# Nanobody design against a Micromonospora phage tail protein

The target is a phage tail protein from Micromonospora.

Target sequence: MATLTLTKLWINHAGTGAAIAAQSAPGRTRTITTPGQVQTYAAGTRRPIAAGTRDDTYTFTLRLITTAQLDTLTSWIGQPVQIRNDRGLLLHATYFAIDTADIRGEHRYDATITAHTIGPPDEPALVL

Starting nanobody (VHH), numbered sequentially along the chain: QVKLEESGGGLVQAGGSLRLSCAASERTVTERSMAWFRQAPGAEREFVAVITRDGRVTYYADSVKGRFTISRDNAKVTVYLQMNNLKREDTAVYFCAVAKRNQLAPLPEYYEYWGQGTQVTVSS

A model of the two together, with the target as the first chain:
Amino acid sequence: MATLTLTKLWINHAGTGAAIAAQSAPGRTRTITTPGQVQTYAAGTRRPIAAGTRDDTYTFTLRLITTAQLDTLTSWIGQPVQIRNDRGLLLHATYFAIDTADIRGEHRYDATITAHTIGPPDEPALVL
Amino acid sequence: QVKLEESGGGLVQAGGSLRLSCAASERTVTERSMAWFRQAPGAEREFVAVITRDGRVTYYADSVKGRFTISRDNAKVTVYLQMNNLKREDTAVYFCAVAKRNQLAPLPEYYEYWGQGTQVTVSS
């Protein structure tokens, strides 16, 4: 039997700085997708053409969070958050849904989120 | 196959209250989150509220927060929307919806079954 190794995630609201720390299940997945197509030109040359903005997602499951923690995450749906892990990852992201699984006989939940990376909040122009 | 039957709509004066009910035909609905959406004439369908299968976690649109309360009774396979302090802008057809899973989501694409709607009209 393989040992399940739980890792820690920190998620905070970008505007207020309010934060949640929770253990995550292993198997966190980062997916990067660029919509696009390949065009064939004269003489058989093929070149990629990007059709839109890169979509960079991070999927994770928070384990055994409290009702209060789930309420907080729910209040952040559609809003900018920062997601950090114990390996130095920092993502600026938003999410649009929380898949929940209530733990039988407890006021605890597993919550699965797919977060979409976004830029930081409106950044001022670089000042020399 | 899942049928949703809304009731409790009607005409009410501004500042008044209404309670909507939505009964589902299949007990499998008790395993999923349920939601209310609304649609005013000429507008897109707007999220109102969602509740998890255990009834303990809810999420509301900002426009109704503090005035509306979603609840459910799994014995009756029914979701409710208590609407207080109604305003003219609350006038719409209200739709009950059942999510594909036990999800908290404010977007219609996360919902599999929909009622036919009940009219709520708030007079000034």

All structures and outcomes here are model predictions, and none has been checked by experiment.

## Step 1: R53W

Under R53W, predicted binding to the target is far worse. In the starting design, Arg53 of the binder's CDR2 forms a salt bridge with target Asp102. With tryptophan there, the binder cannot be placed reliably on the target, plausibly because a bulky neutral ring cannot replace the charge pairing. The starting design remains the baseline.

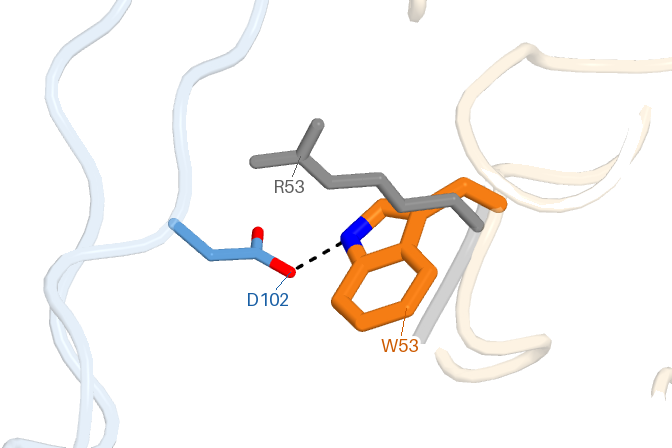
R53W beside target Asp102, with the old side chain in gray, the new one in orange and the target in blue. Throughout, dashed lines are the polar contacts of just the one model drawn; the description keeps to bonds found in a majority of the models.

## Step 2: T52I

Once T52I is made, the binder is predicted to bind more tightly. Thr52 in CDR2 only grazes target Thr100, whereas Ile52 rests against target Tyr109. A larger, nonpolar side chain probably suits that aromatic ring better than a small polar one. T52I joins the baseline.

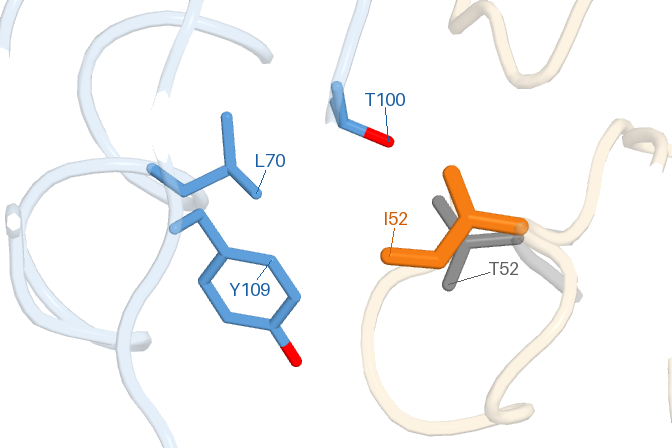
T52I with target Leu70, Thr100 and Tyr109.

## Step 3: R53F/R56K/V57L/Y59I

The likely effect of R53F/R56K/V57L/Y59I is that binding gets much weaker. In CDR2, Phe53 loses the salt bridge to target Asp102 and finds no stable partner. Lys56 gives up the hydrogen bond to target His107, only brushing it and Tyr109. Leu57 still meets target Leu70, while Ile59 keeps target Thr74 but loses Ile77.

The binder's unedited Ile52 and Asp54 also lose their hold on target Tyr109. The damage spans the loop, so no single edit can be blamed. The baseline stands.

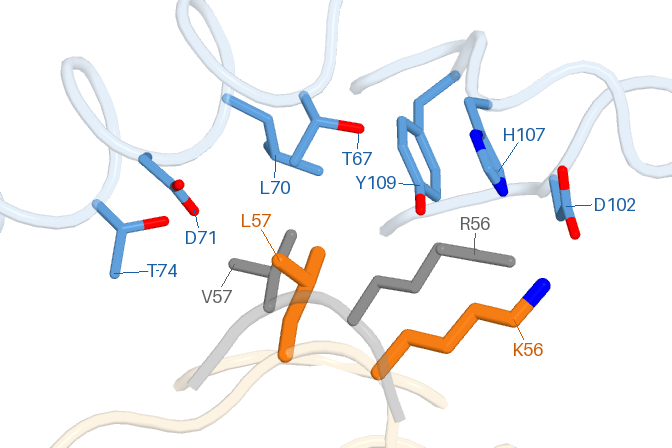
V57L and R56K with target residues including Leu70, His107 and Tyr109.

## Step 4: I52N/R56K/V57L/R101F

Under I52N/R56K/V57L/R101F, modelled binding is far worse. In the baseline, binder Ile52, Arg56 and Val57 contact target Tyr109, His107 and Leu70 respectively, and Arg101 in CDR3 forms a salt bridge with target Asp99. The variant has no dependable placement, so its contacts are unknown. Making position 52 polar and removing the charge at 101 are plausible costs, but neither is isolated. None of the edits is kept.

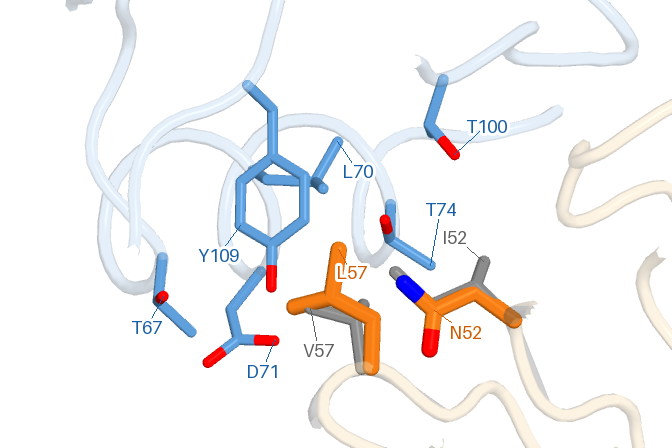
V57L and I52N laid onto the baseline pose, near target Leu70, Thr100 and Tyr109.

## Step 5: L104I

With L104I in place, the binder is expected to bind about as before. Leu104 in CDR3 lies against Leu70 and Thr74 on a target helix, and its backbone hydrogen-bonds to that of target Ile98. Ile104 keeps all of this and also reaches target Ile77 and Thr100. The added contacts bring no clear gain, suggesting that either aliphatic shape fits. The baseline keeps Leu104.

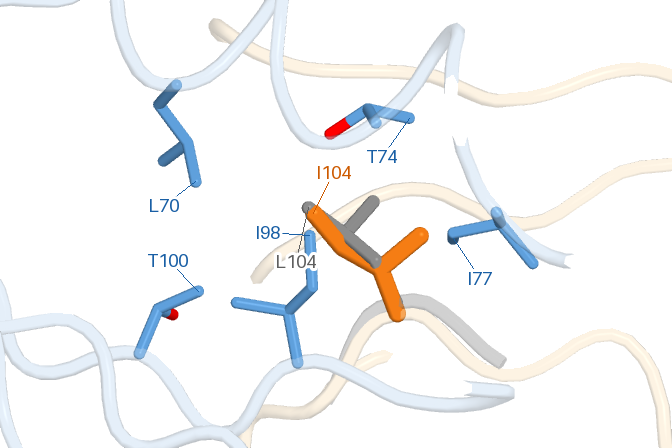
L104I among target Leu70, Thr74, Ile77, Ile98 and Thr100.

## Step 6: D54E/Y59D/L104W/P106T

The predicted effect of D54E/Y59D/L104W/P106T is much weaker binding. Beforehand, binder Asp54 hydrogen-bonds to target Tyr109, while binder Tyr59, Leu104 and Pro106 together cover target Leu70, Thr74 and Ile77. Afterwards, no trustworthy complex emerges. A carboxylate beside this largely nonpolar patch, or a tryptophan crowding it, could be responsible, though the edits cannot be separated. The baseline is unchanged.

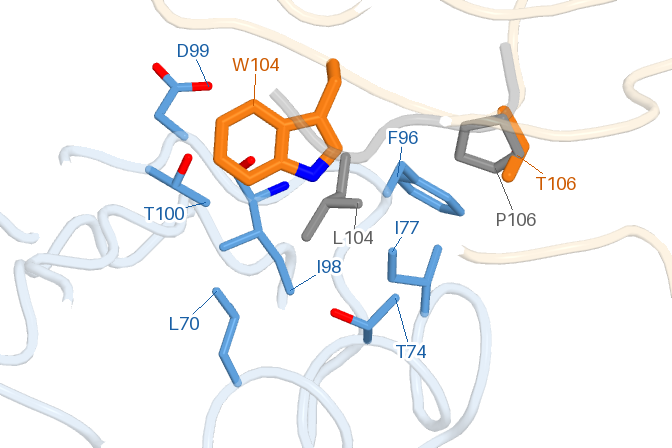
L104W and P106T overlaid on the baseline pose, with target residues including Leu70, Thr74 and Ile77.

## Step 7: R56Q

Under R56Q, computed binding is essentially unaffected. Binder Arg56 both leans on target His107 and hydrogen-bonds to it. Gln56 stays against the ring without that bond, which suggests that neither the bond nor the positive charge is essential. Arg56 stays in the baseline.

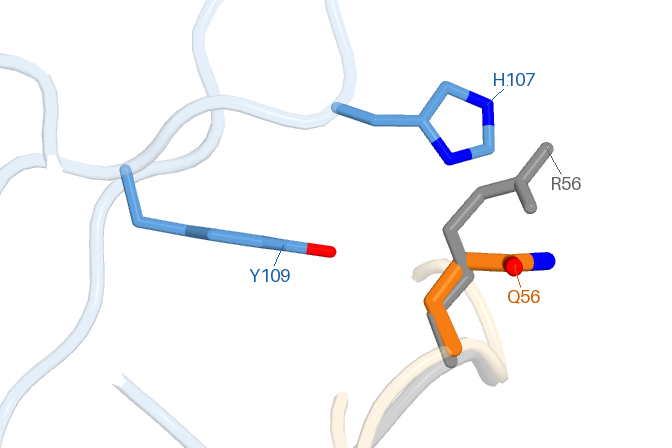
R56Q beside target His107 and Tyr109.

## Step 8: I52L/Y59E/L104I/Y110E

Once I52L/Y59E/L104I/Y110E is introduced, the binder is predicted to bind far more loosely. The edits affect binder Ile52 on target Tyr109, binder Tyr59 and Leu104 around target Thr74, and CDR3's Tyr110 on target Ala97. The variant's position is too uncertain to show new contacts.

L104I is tolerated alone, so suspicion falls on the other edits or the combination. As in step 6, an acid replaces the ring at binder position 59, where burying a charge may be costly. The baseline stands.

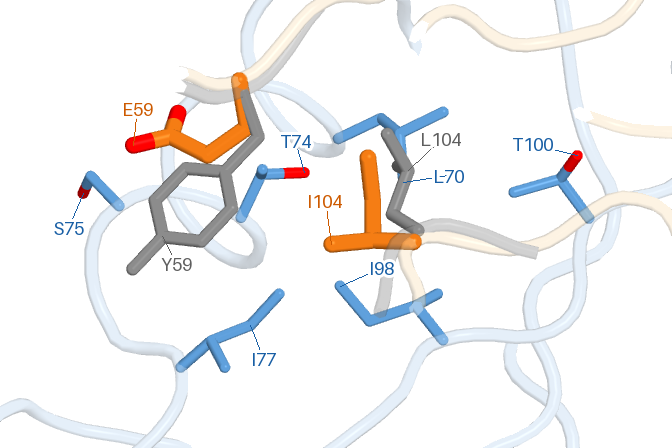
L104I and Y59E laid onto the baseline pose, near target Leu70, Thr74 and Ile77.

## Step 9: V57I

The likely effect of V57I is that binding gets neither stronger nor weaker. Val57 in CDR2 sits against target Leu70, and Ile57 does the same, with its extra carbon finding no new partner. The baseline keeps valine.

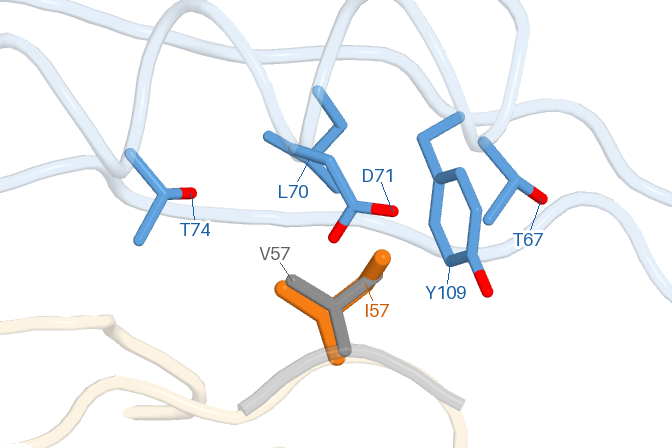
V57I with target Thr67, Leu70, Asp71, Thr74 and Tyr109.

## Step 10: Y110L

Under Y110L, predicted binding is about the same. Binder Tyr110 rests on target Ala97, which Leu110 hardly reaches. Since loosening this contact costs little, it probably carries little of the interface. Tyr110 is retained.

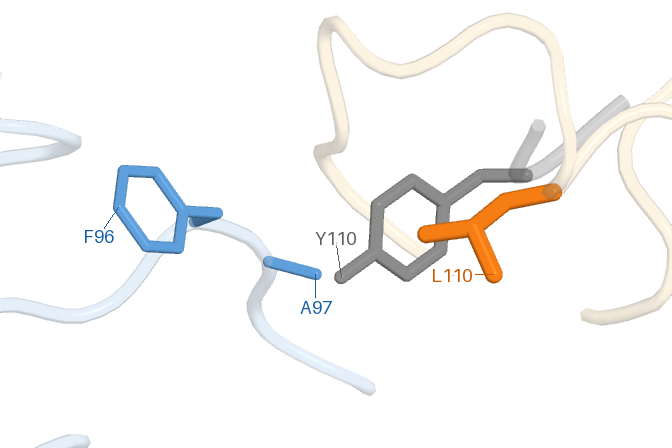
Y110L beside target Phe96 and Ala97.

## Step 11: Q103Y

Once Q103Y is made, the binder is expected to bind more tightly. Gln103 in CDR3 lies against target Asp99 and hydrogen-bonds to it, while Tyr103 keeps the contact without the bond. Nearby, binder Arg101 now presses against its salt-bridge partner Asp99, and binder Leu104 gains contact with target Thr100. The ring may help seat CDR3 along this target strand, outweighing the lost bond. Q103Y joins T52I in the baseline.

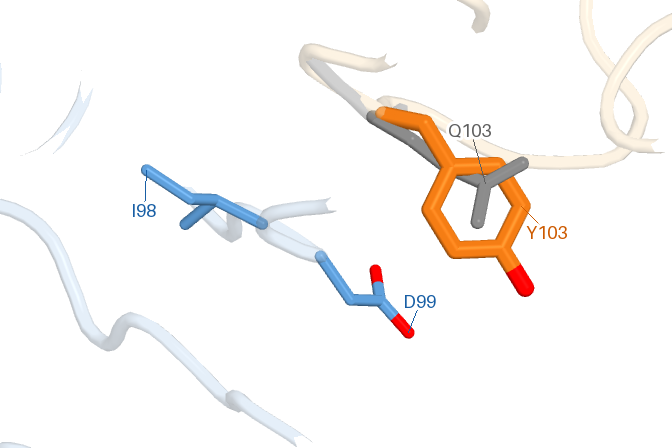
Q103Y beside target Ile98 and Asp99.

## Step 12: R56T

The modelled effect of R56T is that binding gets much weaker. Binder Thr56 hydrogen-bonds to target Tyr109 but loses arginine's contacts with target His107, and binder Asp54 no longer nestles against Tyr109.

Glutamine is also uncharged and is tolerated in step 7, so charge alone is an unlikely explanation. More probably, the short, branched threonine cannot reach His107 and disturbs its neighbours. The baseline keeps Arg56.

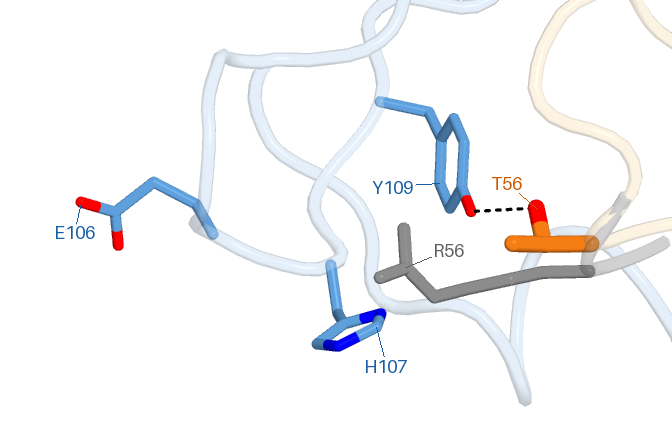
R56T with target Glu106, His107 and Tyr109.

## Step 13: V57I

Under V57I, now on the baseline carrying Q103Y, predicted binding is about unchanged. Binder Ile57 keeps valine's contact with target Leu70 and this time adds Asp71 and Thr74 on the same helix. The contacts do not explain why the wider footprint brings no gain. The baseline keeps Val57.

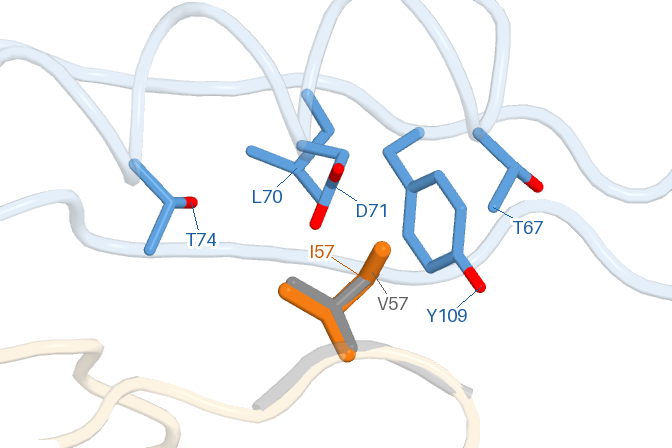
V57I near target Thr67, Leu70, Asp71 and Thr74.

## Step 14: V57I/R101K/L104Y/Y110G

With V57I/R101K/L104Y/Y110G in place, the binder is predicted to bind far more loosely. No reliable bound arrangement is found, and V57I alone is harmless. In CDR3, Lys101 may not reproduce arginine's fit against target Asp99, and Gly110 has no side chain to offer target Ala97. Tyr104 may be too large for leucine's place against target Leu70, Thr74 and Thr100, echoing tryptophan in step 6. These causes cannot be told apart, and the baseline stands.

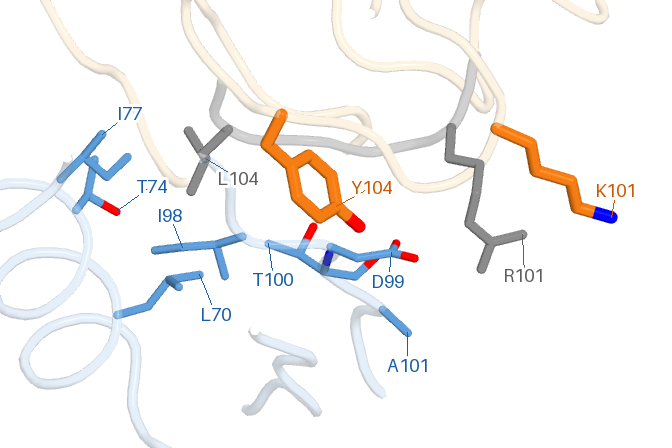
L104Y and R101K overlaid on the baseline pose, near target Leu70, Thr74, Asp99 and Thr100.

## Step 15: V57I/Y59F/L104I/A105S

The expected effect of V57I/Y59F/L104I/A105S is that binding gets stronger. Binder Ile57 extends from target Leu70 to Thr67, Asp71 and Thr74, and binder Phe59 keeps tyrosine's contacts with target Thr74 and Ile77. In CDR3, Ile104 retains leucine's interactions and adds close contact with target Ile77 and Ile98. Binder Ser105 stays against target Ala97, as alanine does, and adds a hydrogen bond to the backbone of target Phe96.

V57I and L104I are each neutral alone in earlier steps, so the gain may come from Y59F, A105S or the combination. All four edits enter the baseline.

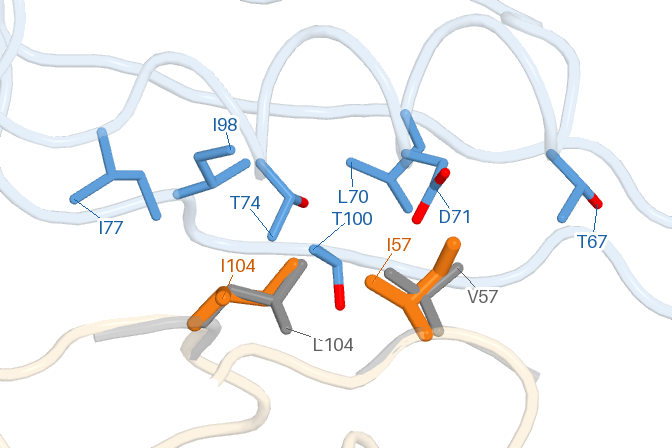
L104I and V57I with target Thr67, Leu70, Asp71, Thr74, Ile77, Ile98 and Thr100.

## Final design

The best design is T52I/V57I/Y59F/Q103Y/L104I/A105S. It is predicted to bind far better than the starting nanobody, and its interface is modelled with confidence.

Final sequence: QVKLEESGGGLVQAGGSLRLSCAASERTVTERSMAWFRQAPGAEREFVAVIIRDGRITFYADSVKGRFTISRDNAKVTVYLQMNNLKREDTAVYFCAVAKRNYISPLPEYYEYWGQGTQVTVSS

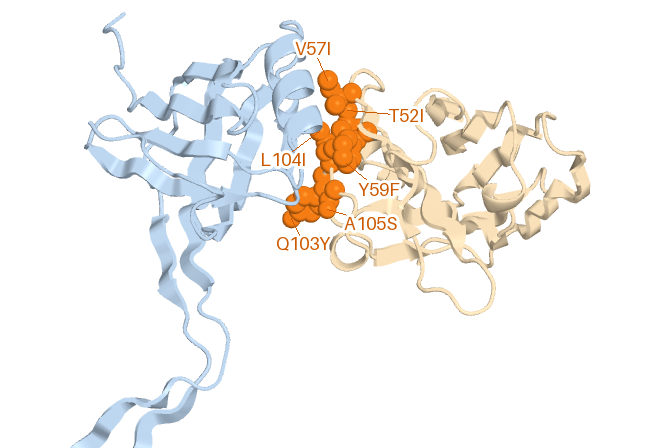
The final complex, with the target in pale blue, the binder in pale orange and side chains that differ from the start as orange spheres.

## What this target wants from a binder

The predictions favor nonpolar cover for target Leu70, Thr74 and Ile77. The binder supplies it with valine or isoleucine at 57, an aromatic ring at 59, leucine or isoleucine at 104, and Pro106.

Along target residues 96 to 100, the favored design uses backbone hydrogen bonds from binder Asn102 and Ile104, a small hydrogen-bonding serine at 105, and Arg101 and Tyr103 against target Asp99. Binder position 110 accepts leucine as well as tyrosine.

In CDR2, the predictions favor isoleucine at 52 against target Tyr109, which binder Asp54 also engages, and arginine at 53 opposite target Asp102. Binder position 56 appears to need the reach of arginine or glutamine to rest on target His107.

The clearest edits to avoid are R53W and R56T, each predicted to be very damaging alone. Acids at binder position 59 and large aromatics at 104 also look unfavorable, although they appear only alongside other edits.